# Side-chain variants of a minibinder against a Micromonospora hemerythrin domain protein

The target is a hemerythrin domain-containing protein from Micromonospora, possibly a single domain of it. The site is a mostly helical surface where small and hydrophobic residues lie between charged side chains.

Target sequence: MILNALRALRGGLRRRDIPPATRDLLARYAGEHQAVRDVLAGLRDTADLVATDAASTRCLPALRETHRRLVERVLPHEAAEERQLYPALADPLGTGEATSTMSRVHVEIRRQVDMLGAQLTHTDGRLRPDQVPDLLATLYGLDAVLRLHLAQEEETFFTLDPAPERQ

Starting binder, a helical design of 76 residues: MSEKELKKLYKKVYDLASKTIEGVMQASAKGKEFSDLLLKFLKVLKKLGKEDKQELFEEVNEIFEKTFDKREKAEQ

The two are predicted to dock like this:
């Protein structure tokens, strides 16, 4: 995709005024992003521990806590976006397709969280050496995709300006 | 930041986002490397103007779509 074509496409789109109820949703979900980032900080620390000291008995409890926080904080945040925020954005953005890619990313994040949980099933005491590479790929992959996803929502949706249909 | 420096930064972030998304979808052994580099470039991303950031993330959308479509095609 060439830069000039992207600029022409962006210049052709017009945004409508954002309803007050939709602005409240945007503010709520932007506020929740800090809690998600707090989970990601812990996830990153856990991934680094596994990467440097996989034999440590600290790894499995850290992994279980990380998985618990993903399930309890991150997945419900994303489910609420699917039920409340994304439908509310369709009219202001002029299309129901504006959030479709985000929904596909949510499906992938849930898949990865489920894979993490499955990797911890029937593990006790210490990690087996043969499960470490997959754990690391899942942990660092989740860290990267989630951080990119949050930034994408923040720069695409959470900074919507009610004024600028023209400039 | 000069227009040349901005375009170079944009391309680096785009290339890294592409590799990161593909790596996660393929359970890449290089996931740590991609995550580390992404964190560094997200810090620098704050220097881009609003319109340039929005353009970049429209392209990130396209990367996700292409990657998802490729995986679905391979599963047929």
């Amino acid at each position: 995709m060439i830069l000039n074509a992207l600029r022409a496409l962006r210049g052709g789109l017009r945004r409508r005024d954002i309803p007050p109820a939709t602005r409240d949703l945007l503010a709520r979900y932007a506020g929740e992003h800090q809690a998600v980032r707090d989970v990601l900080a812990g996830l990153r620390d856990t991934a680094d521990l596994v990467a440097t000291d996989a034999a440590s008995t600290r790894c499995l409890p850290a992994l279980r806590e990380t998985h618990r926080r993903l399930v309890e904080r991150v997945l419900p945040h994303e489910a609420a976006e699917e039920r409340q925020l994304y439908p509310a954005l369709a009219d202001p953005l002029g299309t129901g397709e504006a959030t479709s890619t985000m929904s596909r990313v949510h499906v992938e994040i849930r898949r990865q969280v489920d894979m993490l949980g499955a990797q911890l099933t029937h593990t006790d005491g210490r990690l087996r050496p043969d499960q470490v590479p997959d754990l690391l790929a899942t942990l660092y992959g989740l860290d990267a995709v989630l951080r990119l996803h949050l930034a994408q929502e923040e720069e695409t949706f959470f900074t919507l300006d009610p004024a600028p249909e023209r400039q | 930041m000069s227009e040349k420096e901005l375009k170079k930064l944009y391309k680096k972030v785009y290339d890294l986002a592409s590799k990161t998304i593909e790596g996660v979808m393929q359970a890449s052994a290089k996931g740590k490397e991609f995550s580390d580099l992404l964190l560094k470039f997200l810090k620098v991303l704050k220097k881009l103007g609003k319109e340039d950031k929005q353009e970049l993330f429209e392209e990130v959308n396209e990367i996700f779509e292409k990657t998802f479509d490729k995986r679905e095609k391979a599963e047929q």

All structures and binding outcomes here come from computational prediction, and none is measured experimentally. Each candidate is made from, and compared with, the best design so far, called the template.

## The surface around target Leu148 and its border

The first candidate, Phe57His, alters a helix 3 ring that lies against target Leu148, Ala151, Gln152 and Glu155. Computed binding is essentially unchanged. Histidine stays on target Gln152 and hydrogen-bonds to Glu155, which may offset the reduced packing and the loss of binder Lys53's salt bridge.

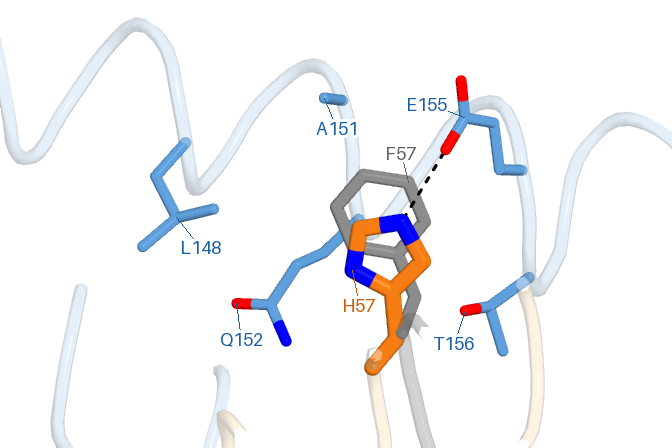
Phe57His beside target Leu148, Ala151, Gln152 and Glu155, with the old side chain gray, the new one orange and target residues blue. Here and below, any dashes link polar atoms that lie close in one sampled model; the text counts only contacts that most of the models share.

Leu38Ile changes a helix 2 residue resting on target Ala144 and Leu148. The calculation has no preference. Isoleucine reaches the same residues, consistent with its similar size and hydrophobicity.

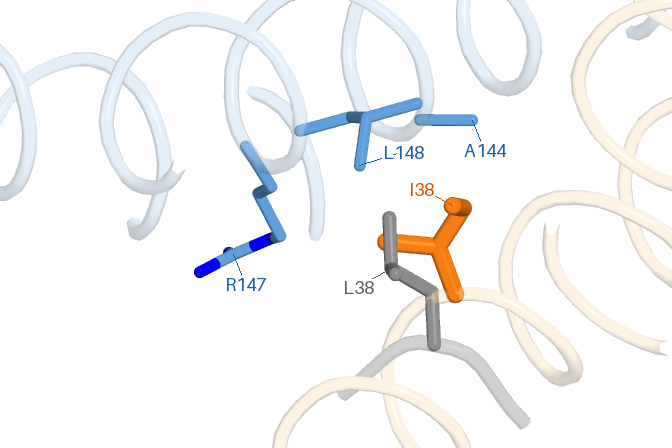
Leu38Ile with target Ala144, Arg147 and Leu148.

Glu55Tyr replaces a helix 3 glutamate that only grazes target Arg10. Predicted affinity stays level. Tyrosine finds no lasting partner on the target, suggesting a peripheral position.

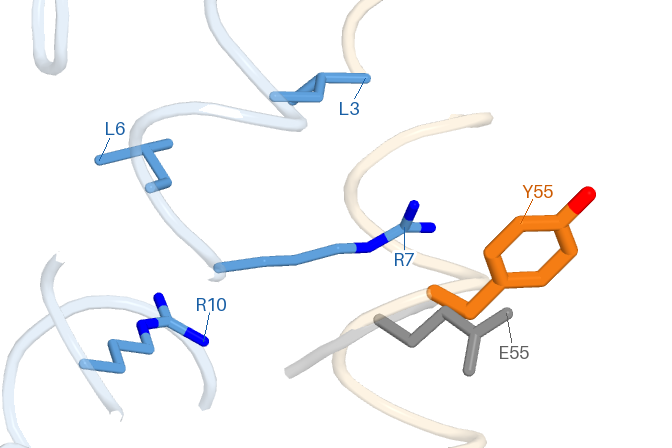
Glu55Tyr with target Leu3, Leu6, Arg7 and Arg10.

Phe57Arg puts a charged chain in place of the ring on target Leu148, Ala151, Gln152 and Glu155. Computed binding goes down sharply, and the binder cannot be placed reliably. Since histidine is tolerated, this spot may suit a compact ring better than a long, flexible cation.

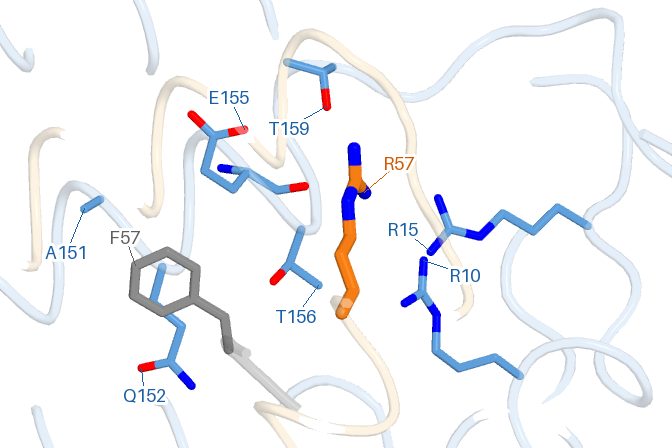
Phe57Arg overlaid on the template's pose, near target Ala151, Gln152, Glu155 and Thr156.

Ala17Trp enlarges a helix 1 residue in faint contact with target Leu148. This candidate is expected to be a weaker binder. Tryptophan merely brushes target Val145, while binder Ile21, Val24 and Met25 lose contacts, so its bulk probably displaces helix 1.

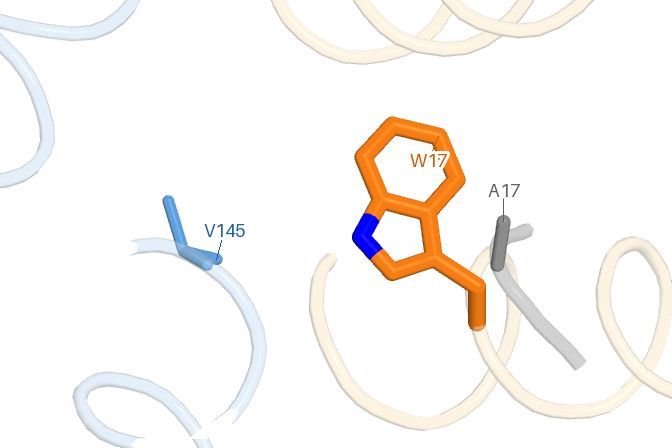
Ala17Trp near target Val145, with the template overlaid on the new pose.

## Target Val105 and the neighboring hydrophobic patch

Phe68Leu removes a helix 3 ring spanning target Arg104, Val105 and Glu108. Predicted affinity decreases. Leucine reaches only Arg104 and apparently covers too little of this target helix. The starting design remains the template.

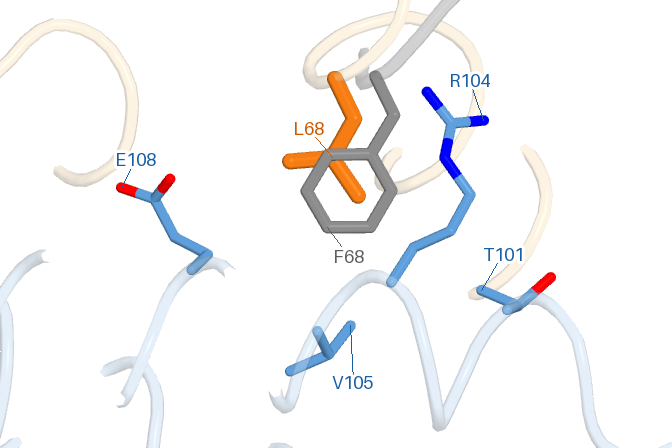
Phe68Leu with target Thr101, Arg104, Val105 and Glu108.

The next candidate combines Met25Leu, at a helix 1 contact with target Glu108, and Phe64Trp, at a helix 3 contact with target Val105, Val145 and Leu148. Computed binding goes up greatly, and both mutations enter the template. Binder Leu25 keeps methionine's contact. Trp64 retains phenylalanine's partners, extends to target Thr101 and hydrogen-bonds to target Gln152. A larger ring with a hydrogen-bond donor is a plausible explanation, although neither mutation is tested alone.

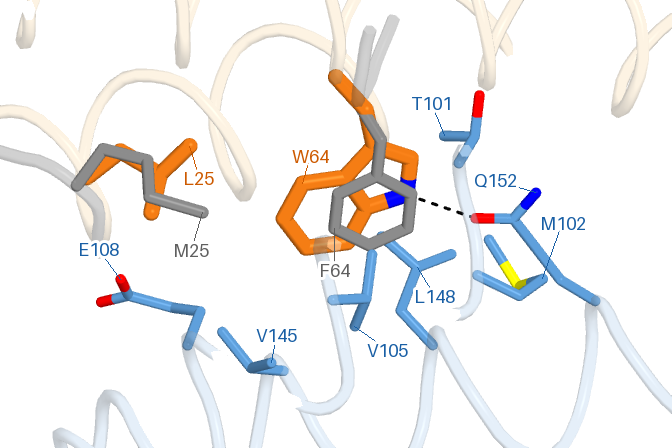
Phe64Trp and Met25Leu with target Thr101, Val105, Glu108, Val145, Leu148 and Gln152.

Leu38Ala shortens the helix 2 side chain that now meets target Ala144 and Arg147. The calculation favors it, and it is carried forward. Alanine touches target Ala144 and Leu148, while helix 1 gains contacts through binder Val13, Tyr14 and Thr20 and loses others through Ile21 and Val24. A side chain smaller than leucine or isoleucine may let the helices settle more comfortably against the target.

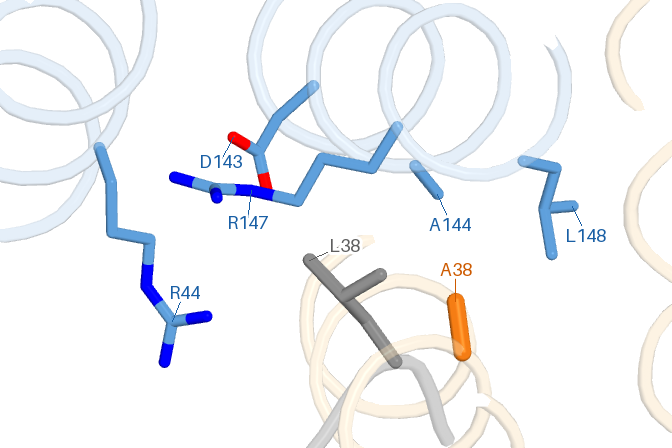
Leu38Ala with target Asp143, Ala144, Arg147 and Leu148.

## The polar rim and target Arg147

Glu55Asp trims a binder residue with no persistent target contact. Computed binding holds steady. Aspartate only skims target Arg10, again suggesting that this position contributes little.

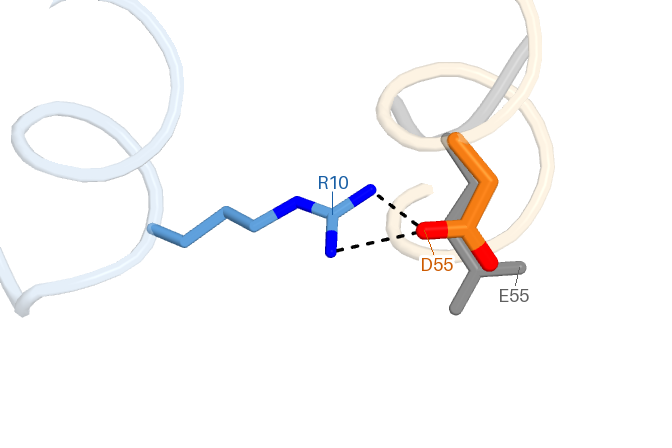
Glu55Asp with target Arg10.

Asn61Val replaces a helix 3 amide that touches target Ile2 and Thr101 and hydrogen-bonds to Gln152. Predicted affinity is about the same. Valine lies against target Leu6 and Thr101, so the hydrogen bond seems dispensable or replaceable by nonpolar contact.

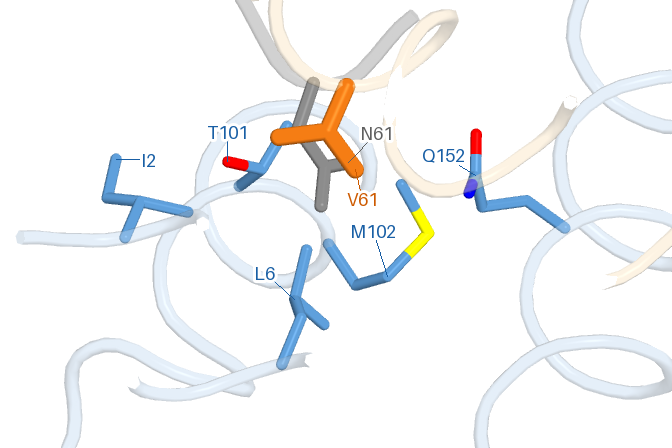
Asn61Val with target Ile2, Leu6, Thr101 and Gln152.

Leu42Phe introduces a ring where helix 2 meets target Arg147 and Leu148. It is disfavored by the calculation. Phenylalanine keeps target Arg147 but trades Leu148 for Ala151, and the binder's helix 1 contacts shift back to Ile21 and Val24. The ring may be too bulky for the template's fit.

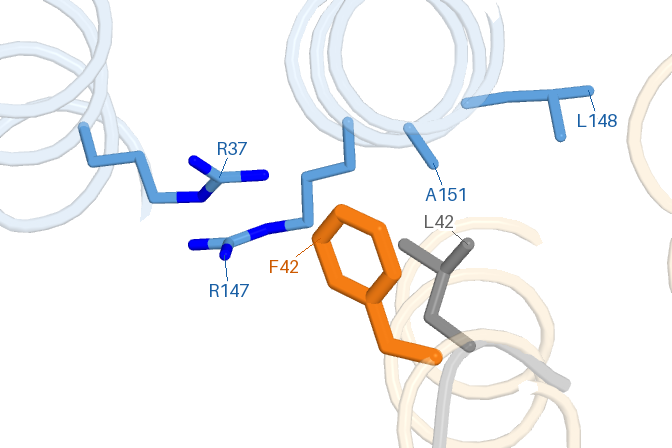
Leu42Phe with target Arg37, Arg147, Leu148 and Ala151.

Leu42Ile changes the branching of the same leucine on target Arg147 and Leu148. This candidate is expected to bind about as well as the template. Isoleucine keeps both partners and adds target Ala151, supporting the idea that a medium aliphatic chain fits here.

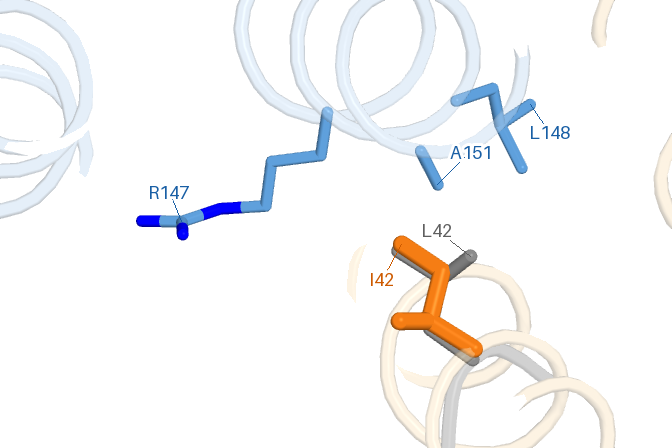
Leu42Ile with target Arg147, Leu148 and Ala151.

Asn61Thr places a hydroxyl at the contact with target Ile2, Thr101 and Gln152. Computed binding hardly moves. Threonine touches target Leu6 and Thr101 and preserves the Gln152 hydrogen bond. Valine fares similarly without that bond, so the position appears permissive.

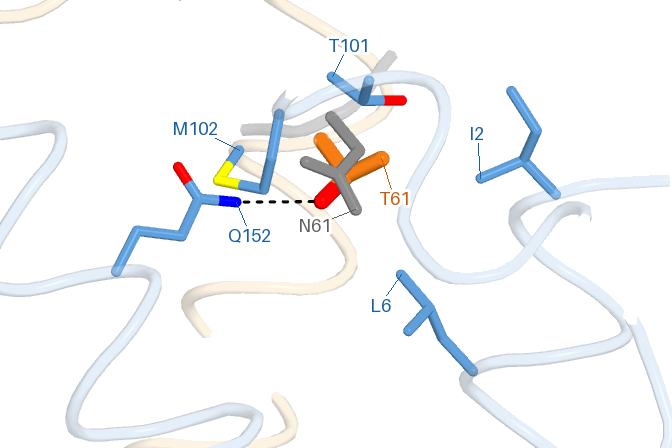
Asn61Thr with target Ile2, Leu6, Thr101 and Gln152.

Arg71Met removes a helix 3 charge that pairs with target Glu108 but also lies against the positive target Arg111. The calculation is indifferent. Methionine makes only glancing contacts, and the lost attraction may be balanced by relief from repulsion. None of the mutations in this section is retained.

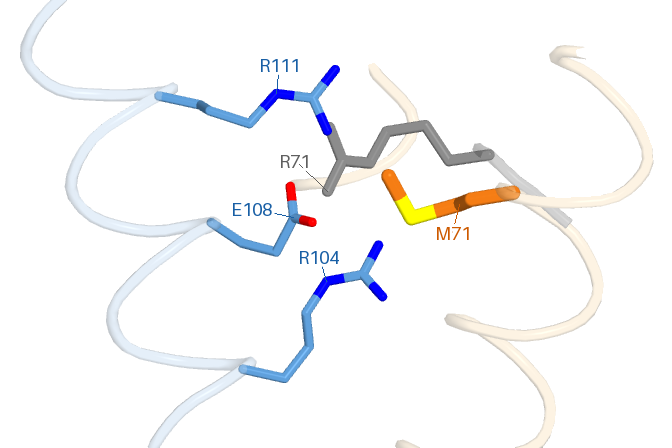
Arg71Met with target Arg104, Glu108 and Arg111.

## Helix 2 and the aromatic contacts of helix 3

Phe34Pro replaces a helix 2 ring that covers target Gly141, Ala144, Val145 and Leu148. Predicted affinity increases, and this candidate becomes the template. Proline makes only light contact with target Tyr140, Gly141 and Ala144. Binder Thr20 and Ile21 take over from Val13 and Tyr14 on target Leu148, and binder Val24 returns to target Gly141. Removing the ring or bending the helix may reseat the binder, but a similar helix 1 shift accompanies Leu42Phe, so the contacts alone do not explain the gain.

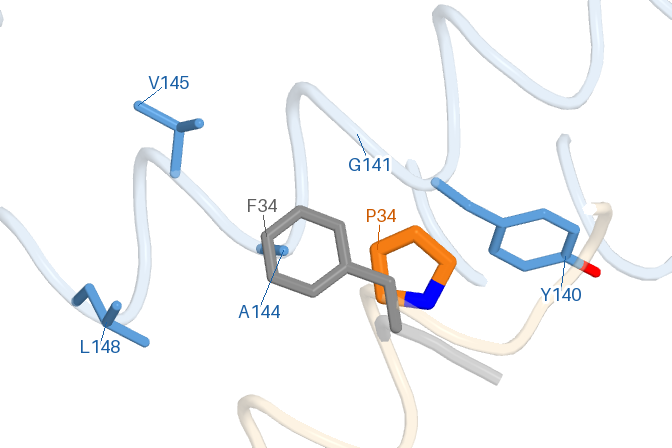
Phe34Pro with target Tyr140, Gly141, Ala144, Val145 and Leu148.

Leu45Met and Phe57Asn come together. The helix 2 leucine scarcely reaches target Ala151, while the phenylalanine lies across target Ala151, Gln152, Glu155 and Thr156. The pair is strongly disfavored by the calculation, and no dependable arrangement of the complex emerges. Loss of the ring is the likelier cause, given Phe57Arg, but the methionine cannot be excluded.

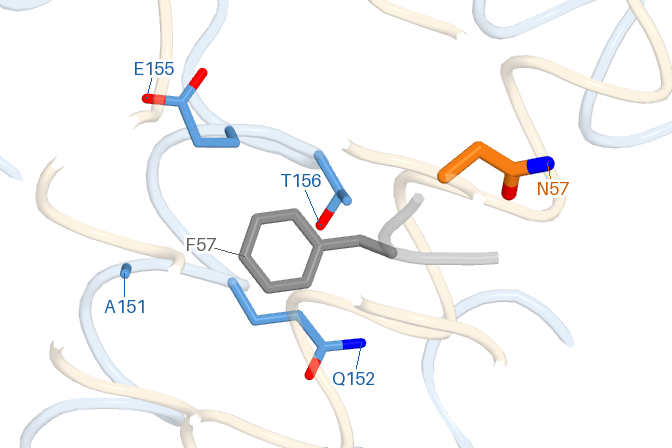
Phe57Asn overlaid on the template's pose, with target Ala151, Gln152, Glu155 and Thr156.

Another candidate pairs Lys32Arg with Phe68Ile. The helix 2 lysine forms a salt bridge with target Asp48 and rests on Tyr140 near Arg44, while the phenylalanine covers target Arg104, Val105 and Glu108. Predicted affinity is little changed, and the template stands. Arginine reproduces the lysine's contacts, and isoleucine keeps target Arg104 and Glu108. That is broader coverage than leucine achieves, though the different template and accompanying mutation limit the comparison.

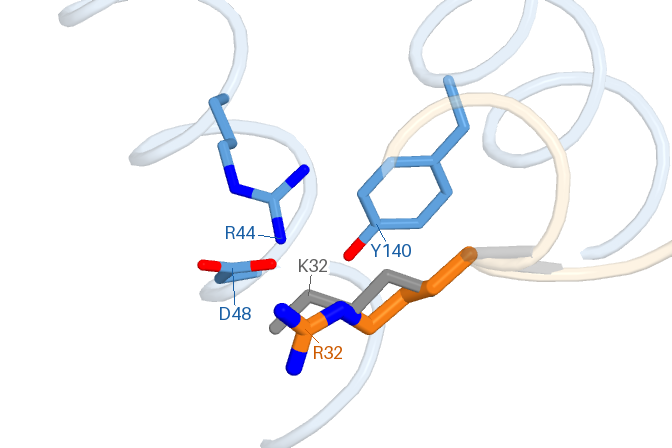
Lys32Arg with target Arg44, Asp48 and Tyr140.

Phe68Gln substitutes a polar amide for the ring on target Arg104, Val105 and Glu108. Computed binding goes down steeply, leaving the binder's placement uncertain. The target valine and the hydrocarbon stems of its charged neighbors probably need a nonpolar partner.

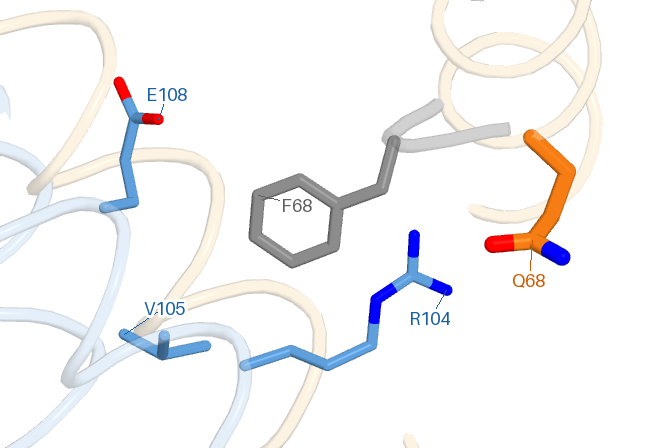
Phe68Gln overlaid on the template's pose, with target Arg104, Val105 and Glu108.

## The interface as a whole

The best design of the series carries Met25Leu, Phe34Pro, Leu38Ala and Phe64Trp. Its interface is modelled with confidence, and it is expected to be a much stronger binder than the starting design.

Its sequence is: MSEKELKKLYKKVYDLASKTIEGVLQASAKGKEPSDLALKFLKVLKKLGKEDKQELFEEVNEIWEKTFDKREKAEQ

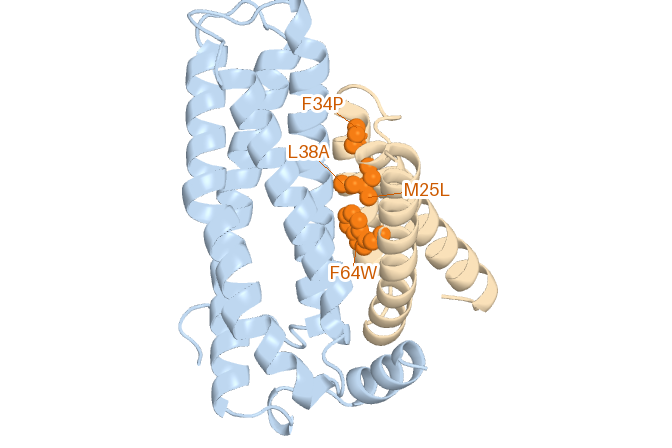
The whole complex, with the target pale blue, the binder pale orange and side chains that differ from the start as orange spheres.

The predictions favor an aromatic face on binder helix 3. Position 57 suits a ring, phenylalanine or histidine, beside target Gln152 and Glu155. Tryptophan at 64, favored together with leucine at 25, spans target Val105, Val145 and Leu148 and hydrogen-bonds to Gln152. Position 68 suits phenylalanine over target Arg104, Val105 and Glu108, with isoleucine tolerated alongside Lys32Arg.

On binder helix 2, the predictions favor less bulk opposite target Ala144, with alanine at 38 and, in that background, proline at 34. Leucine or isoleucine suits position 42. Around this core, the modelled salt bridges join binder Lys32 to target Asp48, binder Asp36 to target Arg44, and the acidic residues of helix 3 to target Arg104, although their individual worth is not established. Binder positions 55, 61 and 71 accept the substitutions tried. The calculation argues against bulky rings at 17 and 42, arginine and probably asparagine at 57, and leucine or especially glutamine at 68.